# Mutational analysis of a nanobody against an Ignicoccus thioredoxin domain-containing protein

Target, a thioredoxin domain-containing protein from Ignicoccus: MITSYEEFEEKIKEGVSVVVFTAEWVPASKRLVEKLVEYLENFKVKVIEVDVAMAPRVMSEERVFIIPTVKVYLNGKVVITQEDTTGNVAVDAEHLRRALKEVMKRKGVPLR

Starting nanobody (VHH) binder: EVQLVESGGGLVQAGGSLRLSCVASGIIISRNEIAWYRQPPGNERDWVATIYGNLRIYADSVKGRFTVSRDNAKNTLYLQMNSLEPEDTATYYCWDRNNNIWGQGTLVTVSS

Computed backbone of the complex, before any changes:
Amino acid sequence: MITSYEEFEEKIKEGVSVVVFTAEWVPASKRLVEKLVEYLENFKVKVIEVDVAMAPRVMSEERVFIIPTVKVYLNGKVVITQEDTTGNVAVDAEHLRRALKEVMKRKGVPLR
Amino acid sequence: EVQLVESGGGLVQAGGSLRLSCVASGIIISRNEIAWYRQPPGNERDWVATIYGNLRIYADSVKGRFTVSRDNAKNTLYLQMNSLEPEDTATYYCWDRNNNIWGQGTLVTVSS
């Protein structure tokens, strides 16, 4: 469980990190974490949950204003931001997966 | 016939703003996954942003500066580009993923 910005920075520092900003009052945001773990299980990525009630400074420093938001980091630098939901977390996860593949292919970063 | 027509490109000074339009015919644009791509001179096409329903996904290079939106009554997608930089110089295309149809493109030139 992430509670500080320093802990967050350390967790995203190396490799590909798929960070989901969640809240208990937005249940779909918690389900999106589960779908991303499932849909990305064969990729060499970390799926990281940031519950904004537990880590409000991470939310503010990363300028997250919408729940859910997914940010993908490559070696600590954001490369994709996905905001909001279609109303279907499986569709949301598939869109994130496609964007991830395209961006990492463009950057020459293997996902497997 | 499905057609996408981009417009609104032109010459703009660094720091300026520009709004591109993508007018669709033969589809109902709100039902499809539509993306903006750009092709800088001498380079390959590069993904910029995607819109599907309420979901918005942005590449890192444009997040915070570009906003994608849709006007369903006009069957038109917009790309609002703020804080433009010379690196944003490119031909901008909209793409309908569902039908795999590209527009003809609109050129944006950002001078320093």

The target site comprises a strand (Val78 to Glu83), a loop (Asp84 to Thr86) and a helical face (Val91 to Arg106). Binder Arg56, Tyr58 and Asp60 form backbone hydrogen bonds with the strand, while CDR2 side chains gather around target His95. Binder Glu33 in CDR1, Arg97 in CDR3 and several framework residues also meet the helix.

All structures and binding outcomes are computed, not measured. Numbering is sequential along each chain and follows no antibody scheme. Each round mutates the best binder so far, called the parent sequence.

## Round 1

Arginine 56 to glutamate, isoleucine 57 to valine and arginine 97 to methionine are combined. The original residues contact target Glu83, Gln82 and His95, and Arg98, respectively. In this mutant, predicted binding is greatly diminished. No reliable binding geometry emerges, so any benefit from removing the like-charge pairing with target Arg98 is hidden.

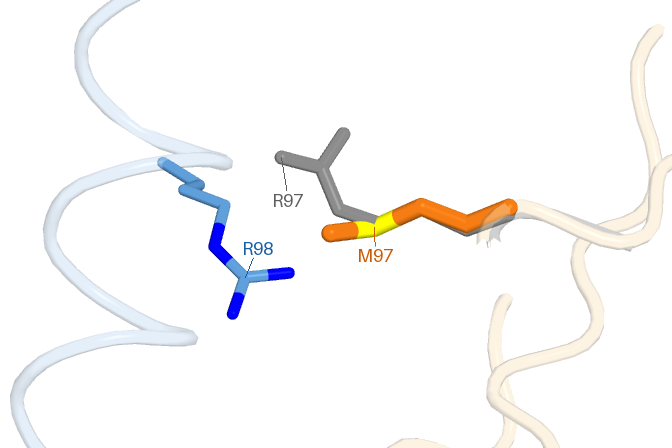
Arginine 97 to methionine, overlaid on the parent pose near target Arg98, with the old side chain gray, the new one orange and the target blue. In every panel, a dashed line is a polar contact in that particular model; some don't hold up in repeat predictions, and the text doesn't count them.

## Round 2

Here leucine 55 to arginine is examined. The leucine rests against target Gln82, Thr85, Thr86 and His95. Modelled binding falls sharply, and the binder's placement becomes uncertain. A long, charged side chain probably fits poorly where strand, loop and helix meet.

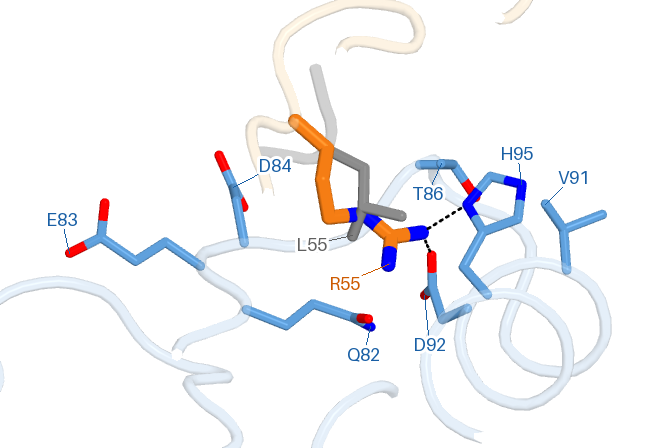
Leucine 55 to arginine, with target Gln82, Thr86, Asp92 and His95.

## Round 3

The set is glutamate 33 to tyrosine, leucine 55 to valine and arginine 56 to serine. The glutamate hydrogen-bonds to target His95 and forms a salt bridge with Arg98, the leucine meets the target loop, and the arginine pairs with the strand. The set is predicted to underperform the parent sequence by far. No dependable complex results; losing the salt bridge and shortening the leucine may both contribute.

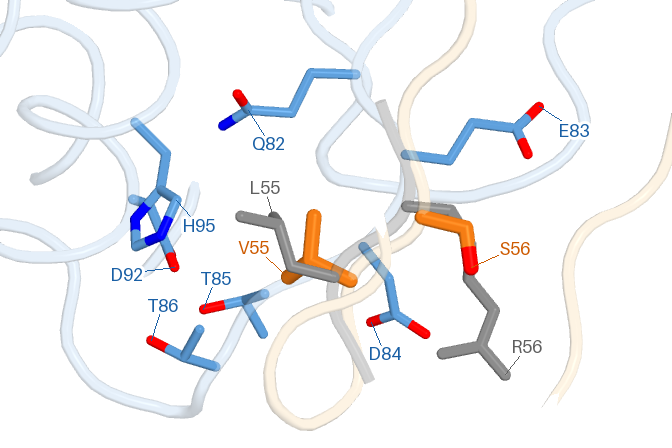
Leucine 55 to valine and arginine 56 to serine, overlaid near target Gln82, Glu83 and His95.

## Round 4

Glutamate 33 to aspartate and leucine 55 to glutamate alter two neighbours of target His95. Computed affinity is much lower than for the parent sequence. The interface is unresolved, but aspartate may fall short of its partners, and glutamate would bring negative charge near target Asp92.

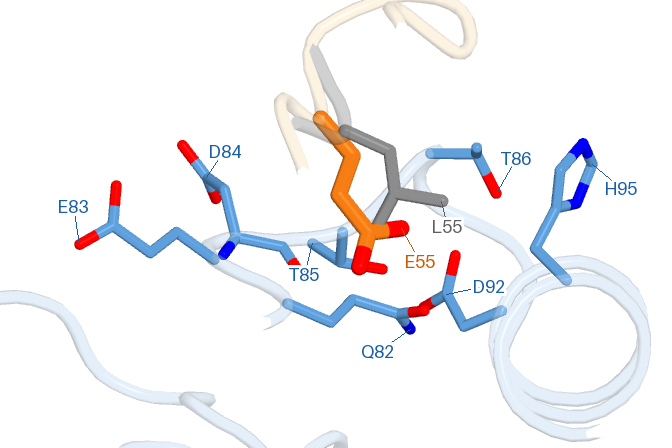
Leucine 55 to glutamate, overlaid near target Asp84, Asp92 and His95.

## Round 5

Leucine 55 to glutamine and isoleucine 57 to asparagine replace two side chains lying against target Gln82 and His95. The mutant's predicted binding is greatly weakened, with no settled orientation. Making both positions polar at once may remove too much nonpolar packing.

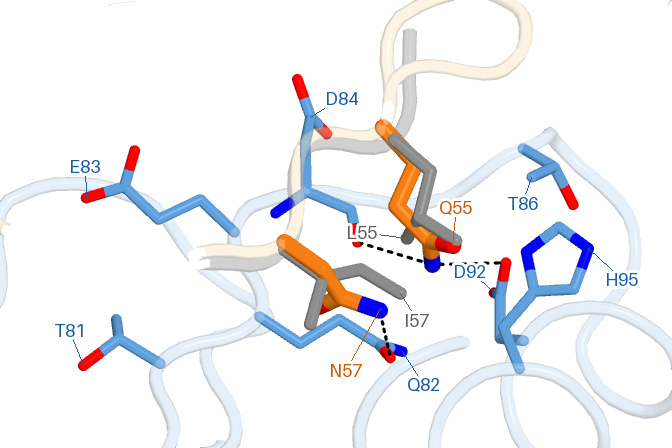
Leucine 55 to glutamine and isoleucine 57 to asparagine, with target Gln82, Thr86 and His95.

## Round 6

This round examines arginine 97 to proline. The arginine touches target Arg98 despite their shared positive charge. The mutation strongly diminishes modelled binding and leaves no trustworthy interface. Proline may distort CDR3, or the arginine's packing may outweigh its electrostatic cost.

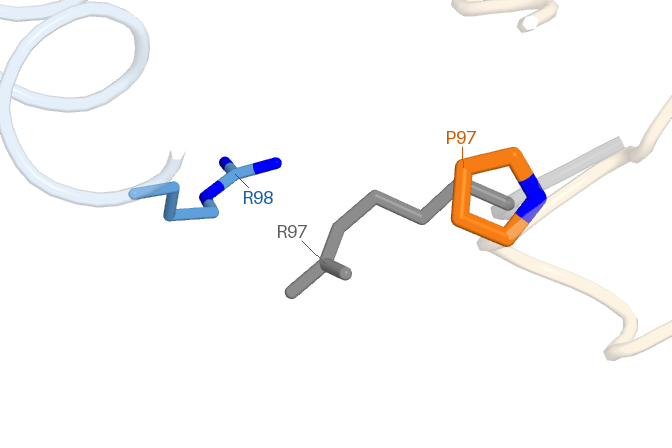
Arginine 97 to proline, overlaid near target Arg98.

## Round 7

Isoleucine 57 to glutamine is paired with tyrosine 58 to glycine. The isoleucine touches target Gln82 and His95, and the tyrosine backbone bonds to target Thr81. In prediction, the pair falls far behind the parent sequence and cannot be placed reliably. Glycine's flexibility may loosen the strand pairing, although this round does not separate the two mutations.

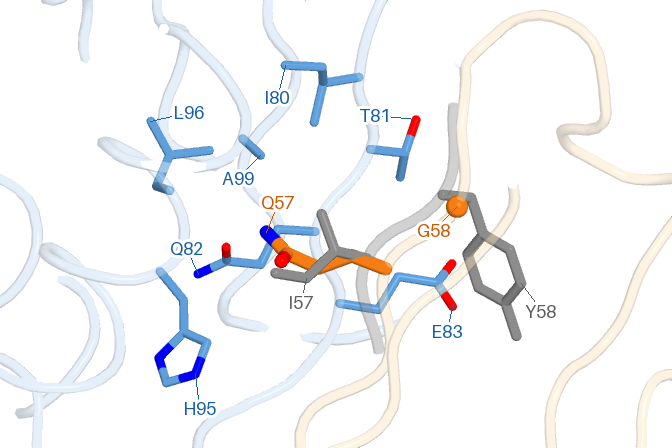
Isoleucine 57 to glutamine and tyrosine 58 to glycine, overlaid near target Thr81, Gln82 and His95.

## Round 8

Leucine 55 to isoleucine reshapes the side chain between the target loop and His95. Expected affinity drops far below that of the parent sequence, and no clear binding mode remains. Since size and hydrophobicity are preserved, branching next to the backbone is the likely difficulty.

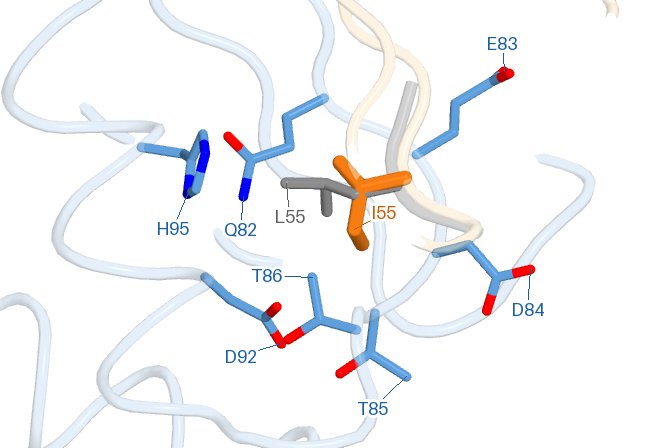
Leucine 55 to isoleucine, overlaid near target Gln82, Thr85, Thr86 and His95.

## Round 9

The mutations are glutamate 33 to serine, arginine 56 to asparagine and isoleucine 57 to leucine. Together the original residues engage target Gln82, Glu83, His95 and Arg98. For this mutant, computed binding is severely reduced. Its contacts are uncertain, but serine cannot keep the salt bridge to target Arg98, which is one plausible cost.

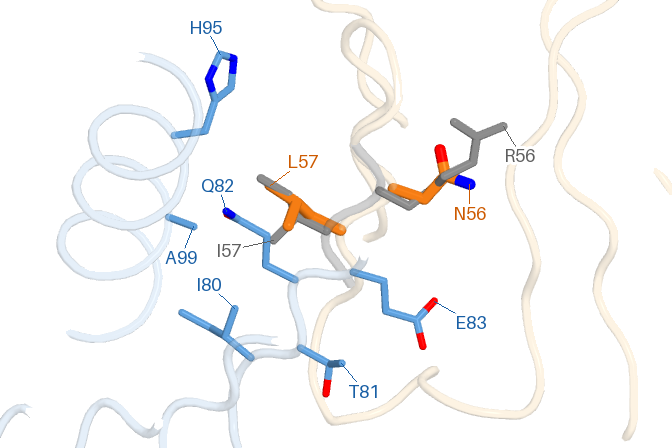
Isoleucine 57 to leucine and arginine 56 to asparagine, overlaid near target Gln82, Glu83 and His95.

## Round 10

Here tyrosine 52 to arginine, leucine 55 to isoleucine and tyrosine 58 to tryptophan are examined. Binder Tyr52 lies against target Thr86, Val91 and His95, while the leucine meets the loop and binder Tyr58 pairs with the strand. Predicted binding is greatly diminished, without a defined interface. The isoleucine alone suffices for such a loss in round 8, so little can be inferred about the other mutations.

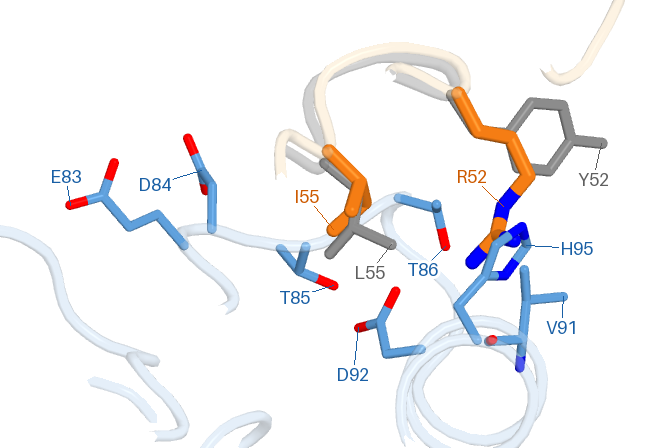
Leucine 55 to isoleucine and tyrosine 52 to arginine, overlaid near target Thr86, Val91 and His95.

## Round 11

Asparagine 54 to aspartate accompanies arginine 97 to glutamate. The asparagine grazes target Glu83, Asp84 and Thr85, and the arginine adjoins target Arg98. The pair is computed to trail the parent sequence widely, with no dependable placement. Although glutamate could attract target Arg98, aspartate may be repelled by the nearby acidic residues, and the arginine's packing may be missed.

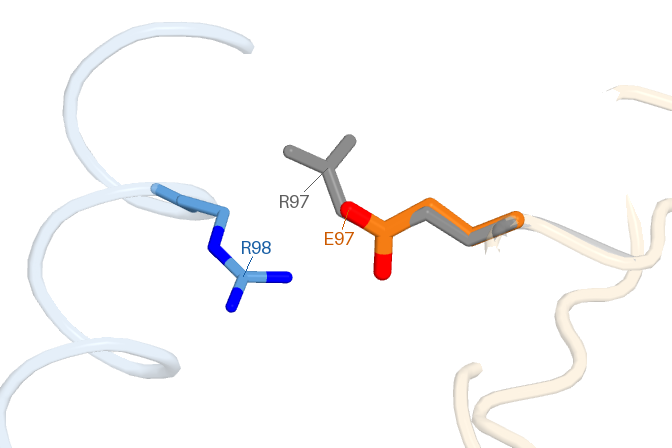
Arginine 97 to glutamate, overlaid near target Arg98.

## Round 12

Isoleucine 28 to threonine is combined with isoleucine 57 to glutamine. Binder Ile28 makes no persistent target contact, whereas Ile57 touches target Gln82 and His95. Predicted affinity improves greatly, and both mutations enter the parent sequence.

Binder Gln57 keeps that packing and adds hydrogen bonds to target Gln82 and the His95 backbone. Binder Leu55 trades contact with target His95 for Asp92, and binder Trp47 loses target Ala99. A glutamine amide linking strand and helix plausibly explains the gain, though Thr28, still without steady contact, may help indirectly. The result also points toward the glycine as the liability in round 7.

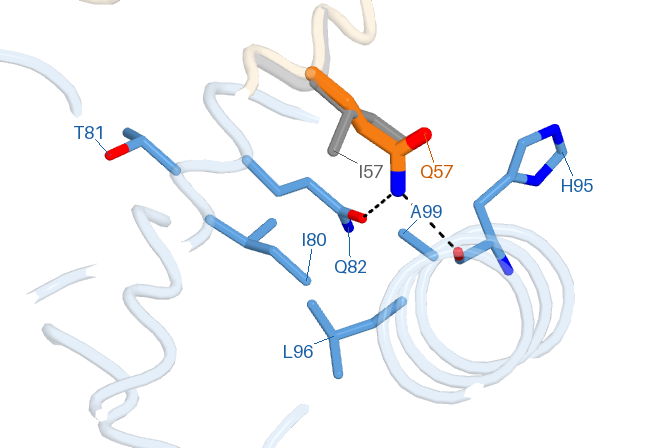
Isoleucine 57 to glutamine, with target Ile80, Gln82, His95 and Leu96.

## Round 13

The mutations are glutamate 33 to asparagine, tyrosine 58 to histidine and arginine 97 to aspartate. The glutamate and arginine both meet target Arg98, and the tyrosine backbone pairs with target Thr81. The mutant's modelled binding is much weaker, and its geometry is indeterminate. An acid at position 97 apparently cannot compensate for the combined changes, which include removing the existing salt bridge.

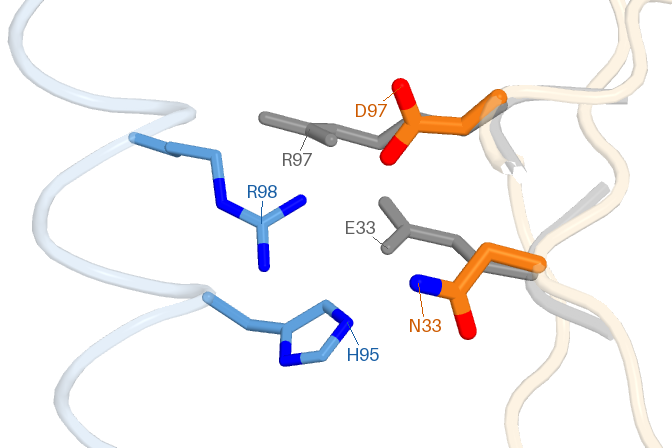
Glutamate 33 to asparagine and arginine 97 to aspartate, overlaid near target His95 and Arg98.

## Round 14

Leucine 55 to histidine is examined alone. The leucine now touches target Gln82, Thr85, Thr86 and Asp92. Binding is predicted to decline steeply, and no convincing complex forms. A flat, polar ring probably cannot reproduce leucine's fit.

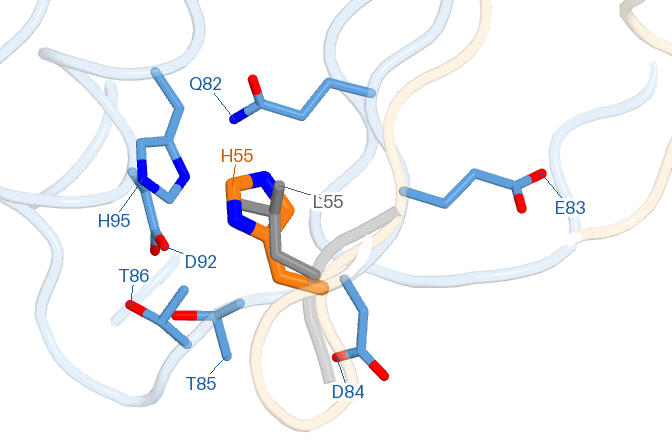
Leucine 55 to histidine, with target Gln82, Thr85, Thr86 and Asp92.

## Round 15

The set is asparagine 54 to glycine, leucine 55 to valine and arginine 56 to lysine. This binder segment follows the target loop and bonds to the backbone of target Glu83. In computed binding, the set heavily underperforms the parent sequence. New contacts cannot be assigned, but valine is a suspect because, like isoleucine, it branches beside the backbone.

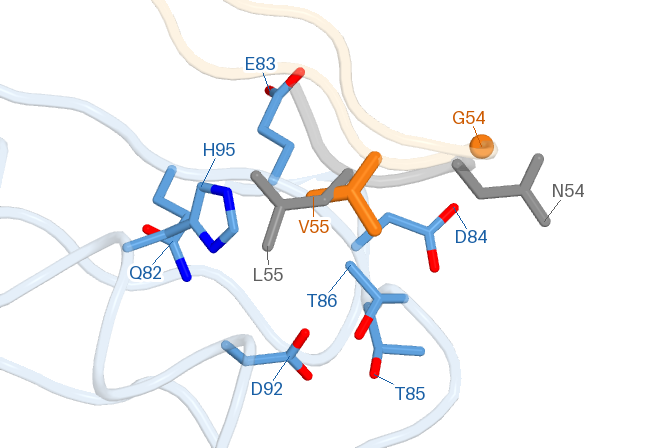
Leucine 55 to valine and asparagine 54 to glycine, overlaid near target Glu83, Asp84, Thr85 and Thr86.

## Round 16

Leucine 55 to threonine and arginine 56 to methionine change the residues meeting the target loop and the Glu83 backbone. Expected affinity is far below that of the parent sequence, with no reliable orientation. Short, polar, branched threonine may pack poorly, though methionine's share is unknown.

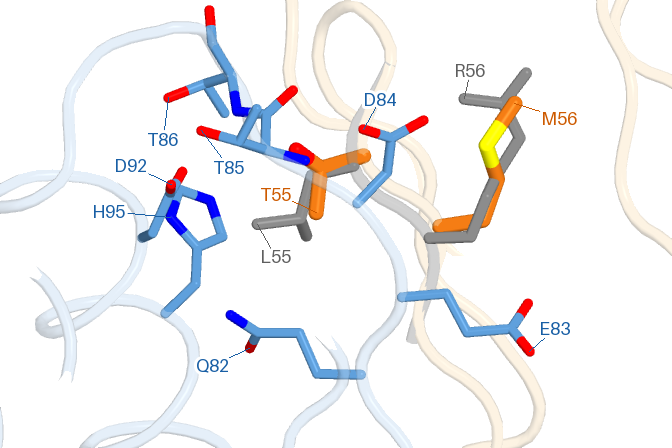
Leucine 55 to threonine and arginine 56 to methionine, overlaid near target Glu83, Thr86 and Asp92.

## Round 17

Leucine 55 to isoleucine returns in a parent sequence whose leucine contacts target Asp92 in place of His95. The mutant's predicted binding is again greatly diminished, and its position is uncertain. The preference for leucine's shape appears to persist alongside binder Gln57.

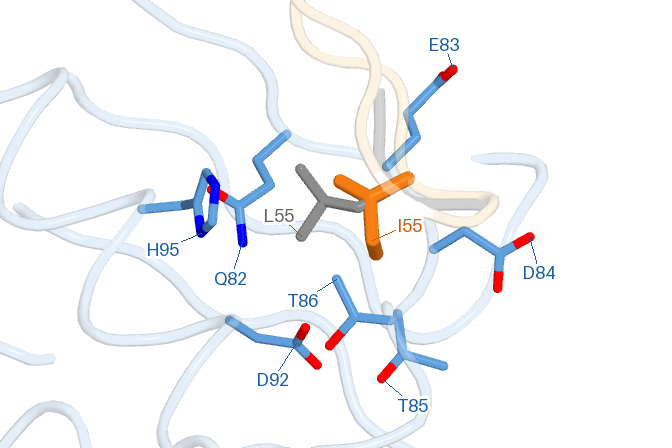
Leucine 55 to isoleucine, overlaid near target Gln82, Thr85, Thr86 and Asp92.

## Round 18

Here tyrosine 52 to histidine is examined. The tyrosine ring contacts target Thr86, Val91 and His95. Modelled binding is enhanced, and the mutation is carried forward.

Binder His52 gives up target Val91, still touches Thr86 and His95, and adds a hydrogen bond to His95, while binder Glu33 loses its own bond to that residue. Binder Asn54 now rests against target Asp84. Binder Leu55 regains target His95 and forms a backbone hydrogen bond with Thr85. The smaller ring may let CDR2 settle closer while providing a polar partner for the target histidine.

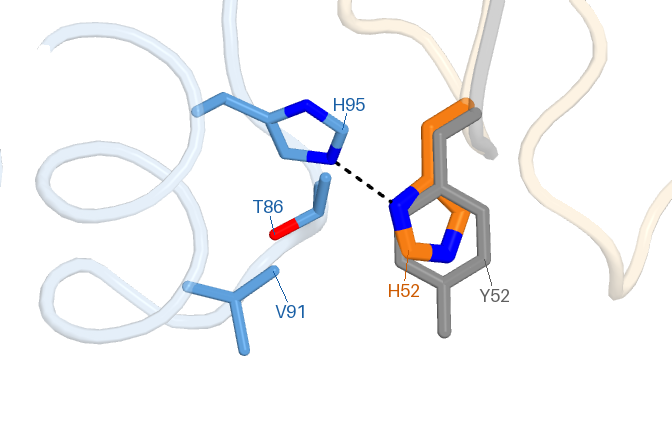
Tyrosine 52 to histidine, with target Thr86, Val91 and His95.

## Round 19

Isoleucine 34 to methionine, glycine 53 to lysine and arginine 56 to lysine are combined. Only the arginine has a steady target contact, its backbone bond to Glu83. The set is predicted to outperform the parent sequence, and all three mutations are kept.

Binder Lys53 now lies against target Thr86, binder Lys56 preserves the backbone bond, and Met34 makes no lasting contact. The added packing may help, but no mutation can be credited individually.

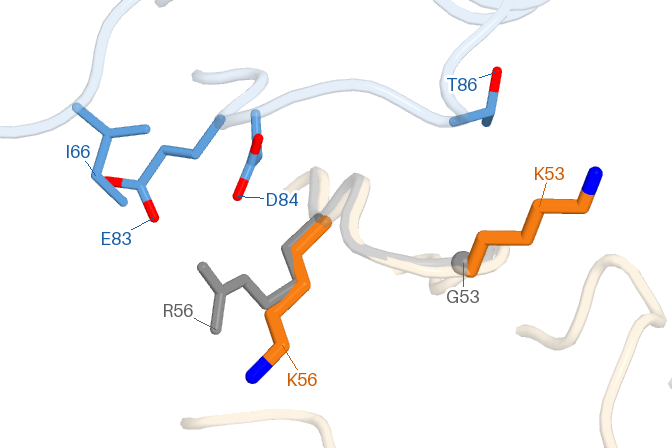
Arginine 56 to lysine and glycine 53 to lysine, with target Ile66, Glu83, Asp84 and Thr86.

## Resulting design and target preferences

The best design overall comes from round 19: EVQLVESGGGLVQAGGSLRLSCVASGITISRNEMAWYRQPPGNERDWVATIHKNLKQYADSVKGRFTVSRDNAKNTLYLQMNSLEPEDTATYYCWDRNNNIWGQGTLVTVSS

It carries Thr28, Met34, His52, Lys53, Lys56 and Gln57, and is predicted to bind far better than the starting nanobody, through a confidently modelled interface.

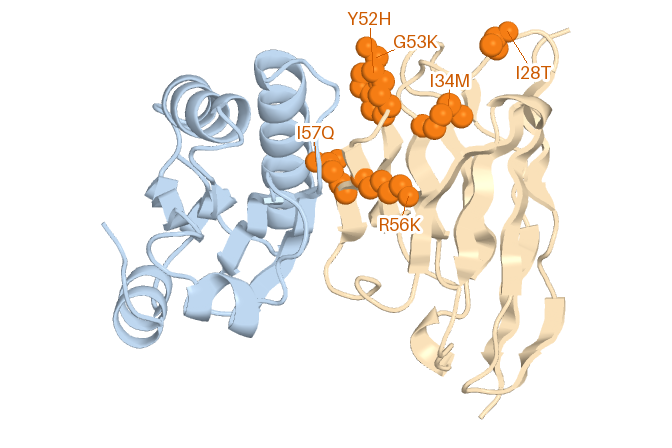
The whole final complex, with the target pale blue, the binder pale orange and side chains that differ from the start as orange spheres.

The predictions favor a binder that pairs with the target strand while fitting closely around target His95. Binder positions 56, 58 and 60 supply backbone bonds to target Glu83, Thr81 and Val79. Arginine and lysine both serve at 56, while tyrosine remains the supported choice at 58.

Around target His95, the favored binder side chains are a small hydrogen-bonding ring at 52 (histidine), leucine at 55, and probably a long amide at 57 (glutamine). Lysine at 53 adds contact with the loop. Binder Glu33 and Arg97 both engage target Arg98, and every variant replacing either fares much worse in prediction, although only proline at 97 is tested alone.

The unmutated framework completes the modelled interface. Binder Trp47 covers target Ile80 and Val103, binder Tyr37 hydrogen-bonds to target Glu102, and binder Asp46 and Lys63 form salt bridges with target Arg106 and Glu83.

The predictions argue against proline at binder position 97 and, less directly, against glycine at 58 or loss of glutamate at 33. Most clearly, they disfavor replacing binder Leu55, even with isoleucine.